# Interface chemistry of an antibody Fv designed against a HicB family protein

The target was a HicB family protein from a toxin-antitoxin system of Actinomycetes. Its binding site combined strands and charged loops with a helical face bearing acidic and hydrophobic side chains.

Target sequence: MVEEVKTYHAEVTRDGRFWLIRVREIDRSTQALRYKDVVTMANELIEIMDGVKEDEYDLHLEVHLPSSVKDHQARAEVLREEAQRKQAEAAAEHRAAVQELLALGVSQREAGEVLGMSFQRVSQLAKSS

Starting Fv: VH: QVQLQESGPGLVKPSETLSLTCTVSGFPFRLGLYHWVRQAPGKGLEWLGVISHDESTDYNTPFTSRLTISVDTSKNQFSLKLSSVTAADTAVYYCARSDLGPLDHWGQGTLVTVSS VL: EIVLTQSPDFQSVTPKEKVTITCRASQSIGKRLHWYQQKPDQSPKLLIKHATELFSGIPSRFSGSGSGTDFTLTINSLEAEDAATYYCQQSNSDPLTFGQGTKLEIK

A model of the two together, with the target as the first chain:
């Protein structure tokens, strides 16, 4: 018969010089000097307080970041999406420029010379949509 | 009841290494952060550094080249080594435990004199 | 480095009076400020943690207030046994630092 493995939730925040670790299920806290030590310190707290071994439970970390950090992350993602959109727009304008020269009767080779593009680049833009 | 006790030689010659050990009892050793603090005669308190049981350390900047803090979890002990000592290192040395920020338990302190 | 400046450095006080000691941090440290009492030839003893929380076993005549940069330790009715040096200490950032100390003597 398979037993359910208990899950512990460690809430992690920066509290001045130290990482504060609160384990919700046992209503206890500990600290770590470095973020890389958070899992170790959380496991030590659980195992000492509940008398369990590491393979007898699951640990989930919840890292609580300041809102200013979340704001920067959100702005970076918006800027990344805008950059992708701007690159697509530039590609569309390059295609339109080539197609207009071809519509005027300019050969693909001449269009490349006029626009400062390789013939291969012009050929791609002329036939791709 | 948490107790910390410093031990080690009280007299050290100039240029040699100061070595102290702190023994911790009455508390699960692996859950604490352990500090060394010193106090020169007639002076204030000076933080030296901190260690956790997994050997992670931080040292006060003036001491980074001379100070080593180590731990022996099997003995519930942590230690201080301060190399190349001078008379300026004469002080009472305290070990202490922190729990969520403050240093809530201190050893009684041990005077270390640096003299020929 | 966060510098903690205590005031006054030295104070001679009468029993039963209210005593106020201040600690000013060189930058905001929230409530990460702790107070210690050190009697002659003894180790420091924690009095107040996190600016305002009385440590276990400490008499209620001691109290702490403040946040950010300005902190106060108050002894509401001084006892003779309170003659000591008092230190503040911050745990906001490396290195951990102490104030220079305030020595209280009994008149």
């Amino acid at each position: 018969m398979v037993e359910e493995v208990k899950t512990y939730h460690a809430e992690v925040t920066r509290d001045g010089r130290f990482w504060l670790i609160r384990v919700r299920e046992i209503d206890r806290s500990t600290q770590a000097l470095r973020y890389k030590d958070v899992v170790t310190m959380a496991n030590e707290l659980i195992e000492i307080m509940d008398g369990v071994k590491e393979d007898e439970y699951d640990l989930h970390l919840e890292v609580h970041l300041p809102s200013s950090v979340k704001d920067h992350q959100a702005r970076a993602e918006v800027l990344r999406e805008e950059a992708q959109r701007k690159q697509a727009e530039a590609a569309a304008e390059h295609r339109a420029a080539v197609q207009e020269l071809l519509a005027l009767g300019v050969s693909q080779r001449e269009a490349g010379e006029v626009l400062g593009m390789s013939f291969q680049r012009v050929s791609q833009l002329a036939k791709s949509s | 009841q948490v107790q910390l006790q410093e031990s080690g030689p009280g007299l050290v010659k100039p240029s040699e290494t100061l070595s102290l050990t702190c023994t911790v009892s009455g508390f699960p050793f692996r859950l604490g952060l352990y500090h060394w603090v010193r106090q020169a005669p007639g002076k204030g308190l000076e933080w030296l550094g901190v260690i956790s049981h997994d050997e992670s350390t931080d040292y006060n900047t003036p001491f980074t080249s001379r100070l080593t803090i180590s731990v022996d979890t099997s003995k519930n002990q942590f230690s201080l080594k301060l190399s190349s000592v001078t008379a300026a290192d004469t002080a009472v040395y305290y070990c202490a435990r922190s729990d969520l920020g403050p240093l809530d338990h201190w050893g009684q302190g041990t005077l270390v004199t640096v003299s020929s | 480095e966060i510098v903690l400046t205590q005031s006054p450095d030295f104070q001679s006080v009468t029993p039963k009076e209210k005593v106020t000691i201040t600690c000013r941090a060189s930058q905001s440290i929230g409530k990460r400020l702790h107070w210690y009492q050190q009697k002659p030839d003894q180790s420091p003893k924690l009095l107040i943690k996190h600016a305002t929380e009385l440590f276990s076993g400490i008499p209620s005549r001691f109290s702490g207030s403040g946040s950010g940069t300005d902190f106060t330790l108050t002894i509401n009715s001084l006892e003779a046994e309170d003659a000591a040096t008092y230190y503040c200490q911050q745990s906001n950032s490396d290195p951990l630092t102490f104030g220079q100390g305030t020595k209280l003597e009994i008149k």

All structures and outcomes were computed rather than measured, so every effect on binding is a prediction. Residues are numbered sequentially along each chain, not by an antibody convention. Each round mutated the best design so far, termed the baseline.

## Round 1

Light-chain L96→V shortened a residue with no stable target contact. Against the baseline, predicted binding strongly favored the variant, which became the new baseline. The valine rested against target R17, although that residue's backbone hydrogen bonds to light-chain S91 and N92 disappeared. The smaller side chain may have accommodated the arginine better.

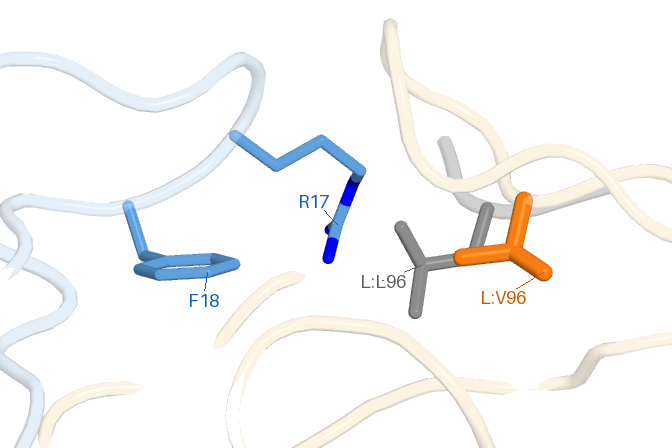
Light-chain L96→V (old side chain gray, new orange) beside target R17 and F18 (blue). Dashes in these pictures mark polar contacts in a single prediction; the discussion ignores those that don't recur across predictions.

## Round 2

Light-chain R32→Y replaced a salt-bridge partner of target D15, and light-chain N92→R altered a residue grazing target G16 and R17. The model suggested that the pair may render the binder less potent, and the baseline stood. Tyrosine hydrogen-bonded to target D15, while the new arginine remained peripheral. Lost charge pairing plausibly contributed.

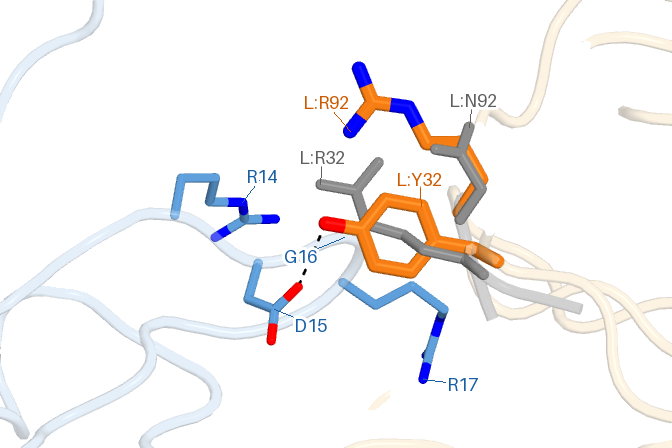
Light-chain R32→Y and N92→R near target D15, G16 and R17.

## Round 3

Heavy-chain P28→F, R30→Y and V50→Y replaced residues contacting target I48, E44 and L33, respectively. On this prediction, the mutations would make binding much weaker, and they were dropped. The complex could not be modeled reliably. Aromatic crowding or loss of the salt bridge to target E44 may have been responsible.

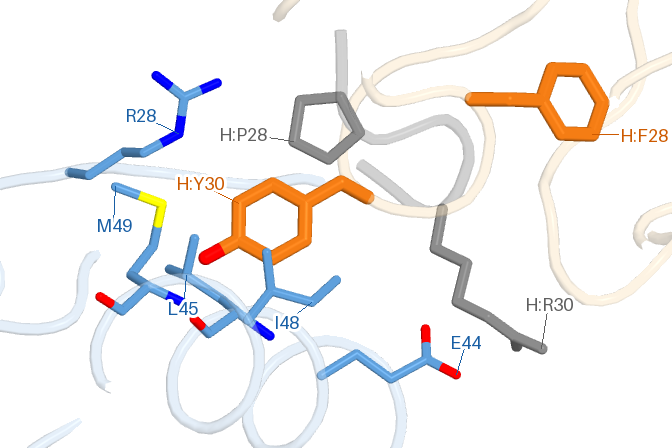
Heavy-chain R30→Y and P28→F, superimposed on the baseline pose, near target E44 and I48.

## Round 4

Heavy-chain H53→W and D99→N accompanied light-chain V96→Q. The histidine had touched target M41 and hydrogen-bonded to E44, the aspartate had grazed target Q31, and the valine had met target R17. In essence, the combination pushed predicted binding sharply downward and was discarded. No dependable binding geometry emerged, leaving tryptophan's bulk and glutamine's polarity as possible causes.

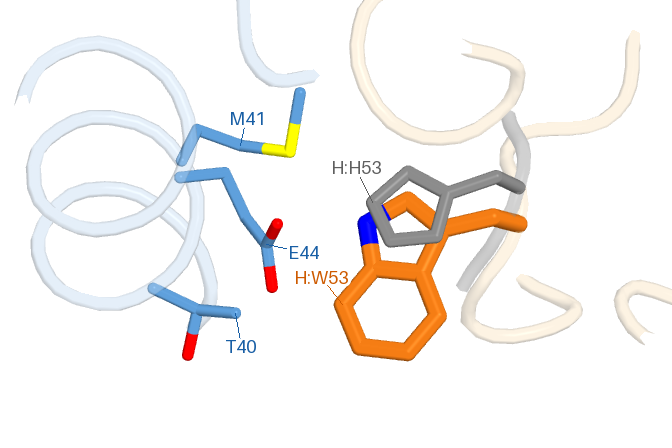
Heavy-chain H53→W near target T40, M41 and E44.

## Round 5

Light-chain R32→H exchanged the arginine paired with target D15. With this mutation, the binder was expected to bind less tightly, so arginine stayed. Histidine hydrogen-bonded to target D15 and the G16 backbone but, being mostly neutral, probably could not replace the salt bridge.

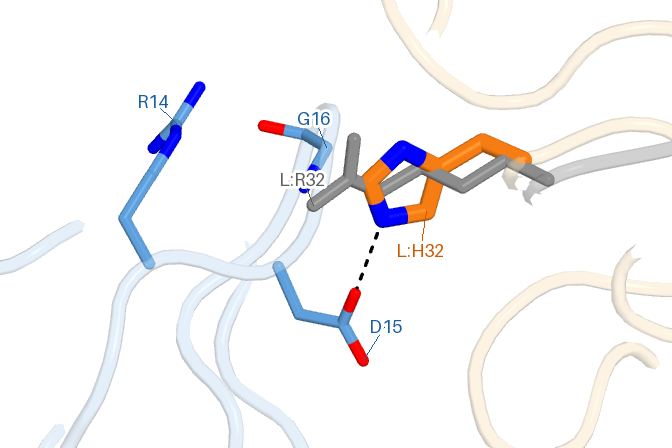
Light-chain R32→H beside target R14, D15 and G16.

## Round 6

Heavy-chain L31→I was combined with light-chain N92→P. The leucine had lain against target L45 and I48 and made a backbone hydrogen bond to target Q31, whereas the asparagine was peripheral. Per the model, the pair probably impaired recognition severely, and it was rejected. The binder's placement became uncertain; either isoleucine's branching or proline's rigidity could have distorted a loop.

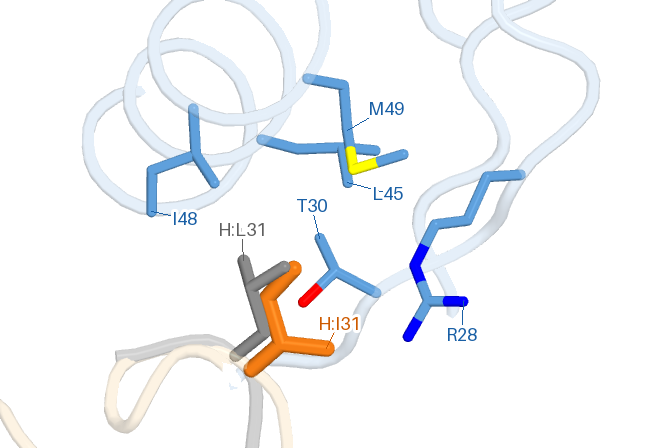
Heavy-chain L31→I, superimposed on the baseline pose, near target L45 and I48.

## Round 7

Light-chain R32→Y, now alone, replaced the partner of target D15. The predicted advantage lay heavily with the baseline, which was retained. Tyrosine hydrogen-bonded to target D15 and the G16 backbone, while light-chain V96 lost contact with target R17. As with histidine, hydrogen bonds seemed a poor substitute for positive charge.

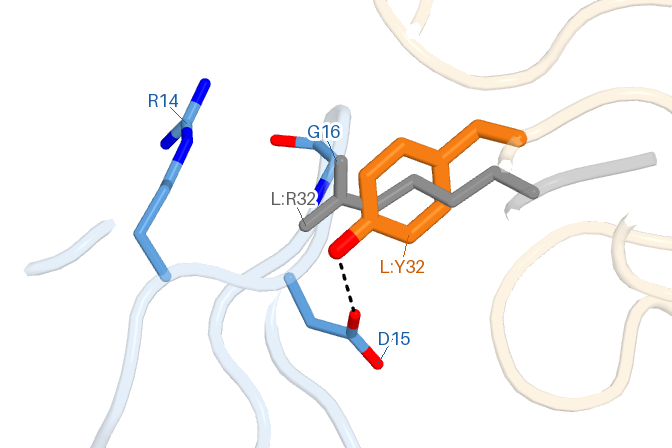
Light-chain R32→Y beside target R14, D15 and G16.

## Round 8

Heavy-chain P28→K and L100→V accompanied light-chain R32→V. The proline had touched target I48, the leucine target F18, L20 and S29 through Q31, and the arginine target D15 and G16. The set was predicted to render the binder far less potent and was abandoned. Lysine still reached target I48, but the heavy-chain valine lost target F18 and Q31, and the light-chain valine lacked the salt bridge. Either loss could have mattered.

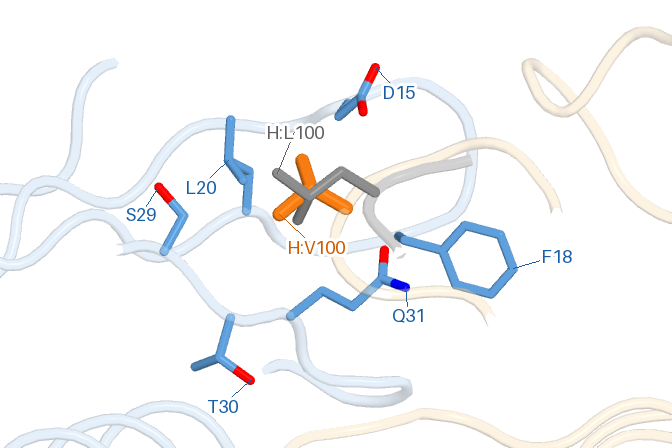
Heavy-chain L100→V among target F18, L20, S29, T30 and Q31.

## Round 9

Heavy-chain L31→Q and L33→S were joined by light-chain D94→Y. The leucines had together covered target Q31, L33, L45 and I48, and the aspartate had paired with target R17. On this prediction, binding would be much weaker, so the baseline remained. No reliable arrangement was obtained, perhaps because hydrophobic contacts and a salt bridge were removed together.

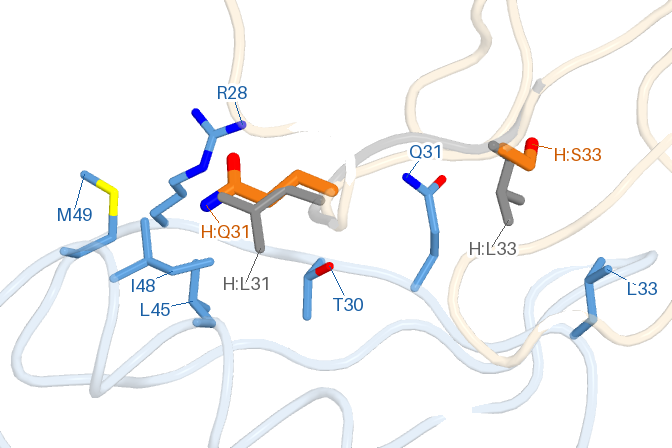
Heavy-chain L31→Q and L33→S, superimposed on the baseline pose, near target Q31, L33, L45 and I48.

## Round 10

Heavy-chain D58→S removed a carboxylate bridging target R17 and R34. This drove computed binding steeply downward, and aspartate was kept. Serine made no lasting target contact, suggesting that these arginines favored an acidic partner.

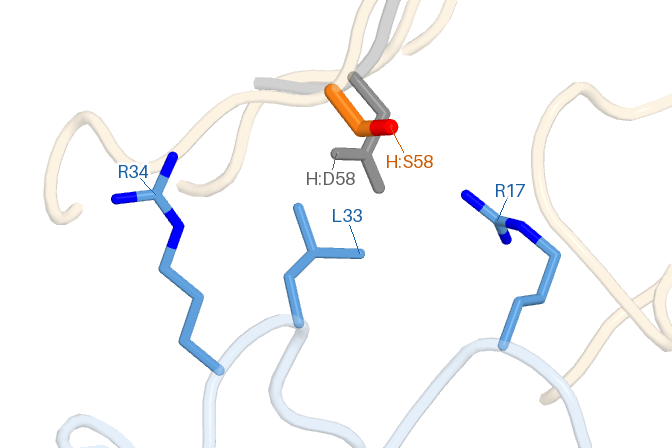
Heavy-chain D58→S near target R17, L33 and R34.

## Round 11

Heavy-chain T57→D, D58→Y and D99→Y altered, respectively, a backbone partner of target R34, the bridge to target R17 and R34, and a marginal neighbor of target Q31. With these mutations, the binder was expected to bind less tightly, and none was adopted. The backbone bond survived, heavy-chain Y58 found no consistent partner, and heavy-chain Y99 hydrogen-bonded to the target S29 backbone. That bond may have partly offset the missing salt bridges.

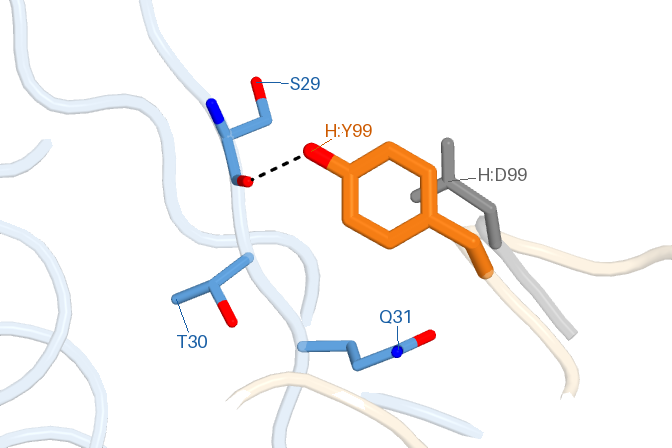
Heavy-chain D99→Y beside target S29, T30 and Q31.

## Round 12

Heavy-chain L31→Y enlarged the residue lying against target L45 and I48. Per the model, it probably impaired recognition greatly, so leucine remained. The variant could not be positioned with confidence; the ring was plausibly too large for this hydrophobic patch.

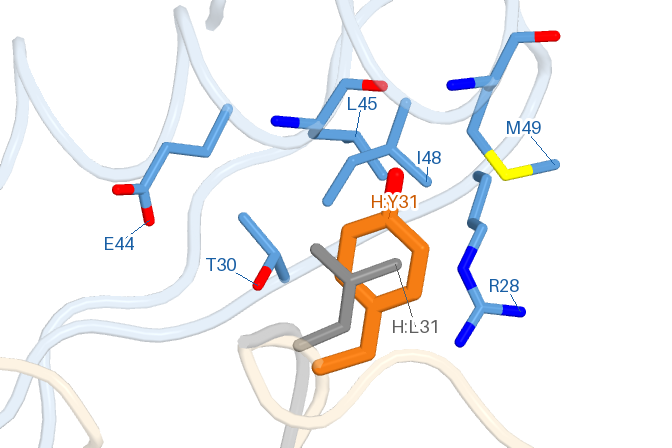
Heavy-chain L31→Y, superimposed on the baseline pose, near target E44, L45 and I48.

## Round 13

Heavy-chain I51→A trimmed a residue skimming target L33, and light-chain D94→W replaced a salt-bridge partner of target R17. Predicted binding favored the baseline by a wide margin, and it was kept. Tryptophan contacted target R17 and L33 and hydrogen-bonded to the former's backbone. These contacts apparently did not repay the lost charge, although the alanine may also have loosened the heavy chain.

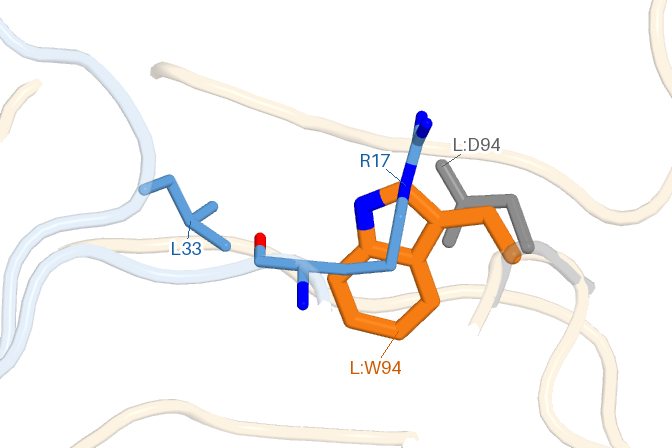
Light-chain D94→W beside target R17 and L33.

## Round 14

Light-chain N92→R alone changed the residue bordering target G16 and R17. The model indicated that it may render the binder less potent, and asparagine stayed. Arginine gained no contacts, while light-chain R32 drew away from target G16, possibly through crowding of positive charges. The contacts did not clearly explain why the pair in round 2 fared better than tyrosine alone.

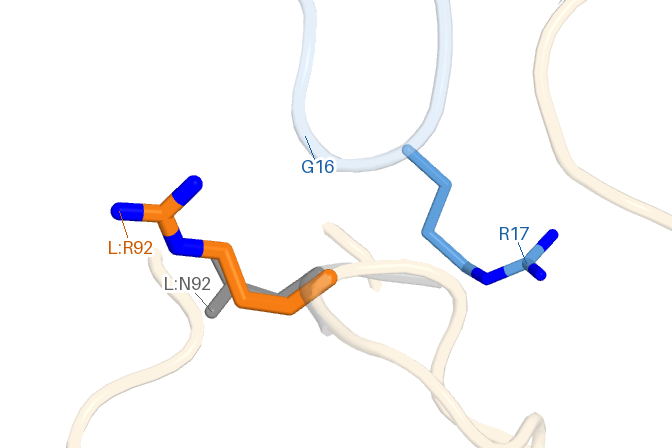
Light-chain N92→R near target G16 and R17.

## Round 15

Heavy-chain L31→R and light-chain R32→N replaced the residues meeting target L45 and I48 and target D15, respectively. On this prediction, they would make binding far weaker, and both were dropped. No trustworthy complex emerged. A charge on the hydrophobic patch and the missing salt bridge were both plausible causes.

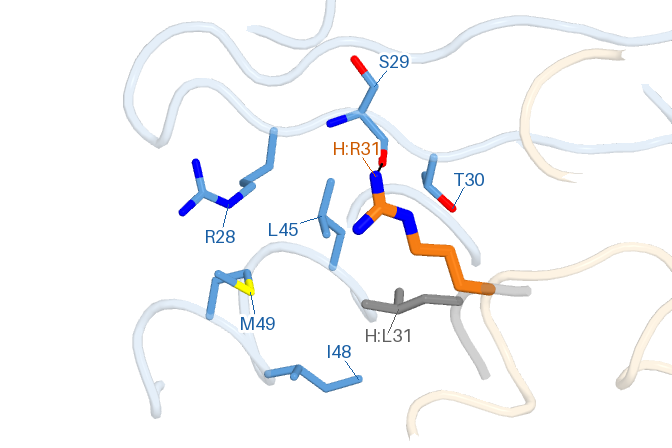
Heavy-chain L31→R, superimposed on the baseline pose, near target L45, I48 and M49.

## Round 16

Heavy-chain G32→Y and S98→E enlarged two residues that scarcely reached target Q31. Together they pushed predicted binding upward and entered the baseline. Tyrosine hydrogen-bonded to target R28, while glutamate formed a salt bridge with target R17 and a hydrogen bond with Q31. These gains presumably outweighed contacts lost by heavy-chain L31 and V50, although neither mutation was tested alone.

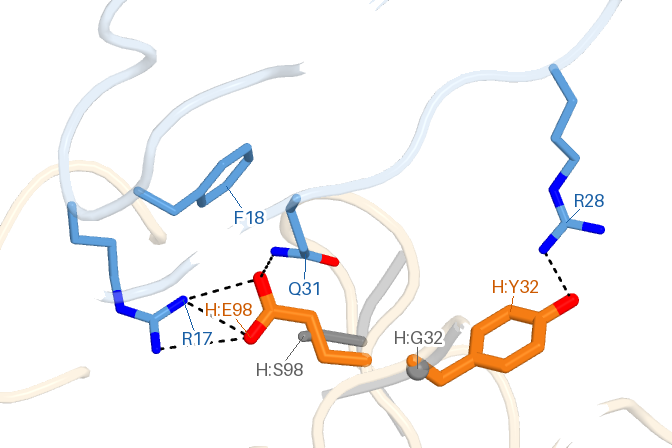
Heavy-chain S98→E and G32→Y near target R17, R28 and Q31.

## Round 17

Heavy-chain H35→S, D54→L and T57→W were introduced together. The histidine had grazed target R17, the aspartate had sat against like-charged target D37, and the threonine had made a backbone hydrogen bond to target R34. With these mutations, the binder was expected to bind more tightly, and all were carried forward. Leucine lay across target D37, T40 and M41, tryptophan preserved the backbone bond, and serine had no persistent contact. Exchanging repulsion for nonpolar contact was a likely explanation, but individual contributions were unresolved.

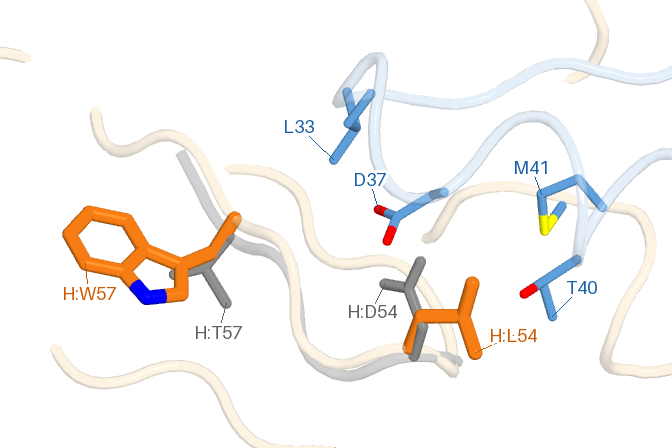
Heavy-chain D54→L and T57→W near target L33, D37, T40 and M41.

## The best design and the target's preferences

The round 17 variant ranked highest, with predicted binding far better than that of the starting Fv. It carried light-chain L96→V and heavy-chain G32→Y, H35→S, D54→L, T57→W and S98→E.

Final Fv: VH: QVQLQESGPGLVKPSETLSLTCTVSGFPFRLYLYSWVRQAPGKGLEWLGVISHLESWDYNTPFTSRLTISVDTSKNQFSLKLSSVTAADTAVYYCAREDLGPLDHWGQGTLVTVSS VL: EIVLTQSPDFQSVTPKEKVTITCRASQSIGKRLHWYQQKPDQSPKLLIKHATELFSGIPSRFSGSGSGTDFTLTINSLEAEDAATYYCQQSNSDPVTFGQGTKLEIK

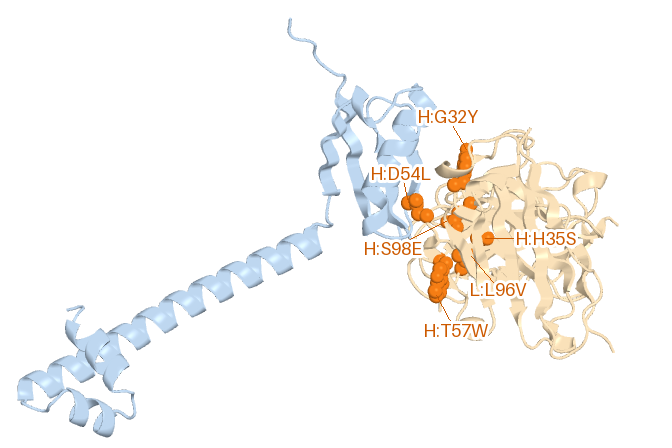
The final complex, with the target pale blue, the binder pale orange and side chains differing from the start as orange spheres.

At the target's loops, the predictions favored complementary charge: light-chain R32 opposite target D15, heavy-chain D58 opposite target R34, and light-chain D94 and heavy-chain E98 around target R17. Beside that arginine, compact light-chain V96 was strongly preferred to leucine.

Elsewhere they mainly favored aliphatic side chains: heavy-chain L31 against target L45 and I48, heavy-chain L33 and L100 around target Q31, and heavy-chain L54 beside target D37 and M41. Polar partners completed the interface, with heavy-chain R30 and H53 at target E44 and heavy-chain Y32 at target R28. The evidence was firmest at light-chain 32, 92 and 96 and heavy-chain 31 and 58, which were mutated singly.

The predictions argued against trading salt bridges for neutral contacts, adding arginine at light-chain 92, and placing a large ring, or probably a polar side chain, at heavy-chain 31.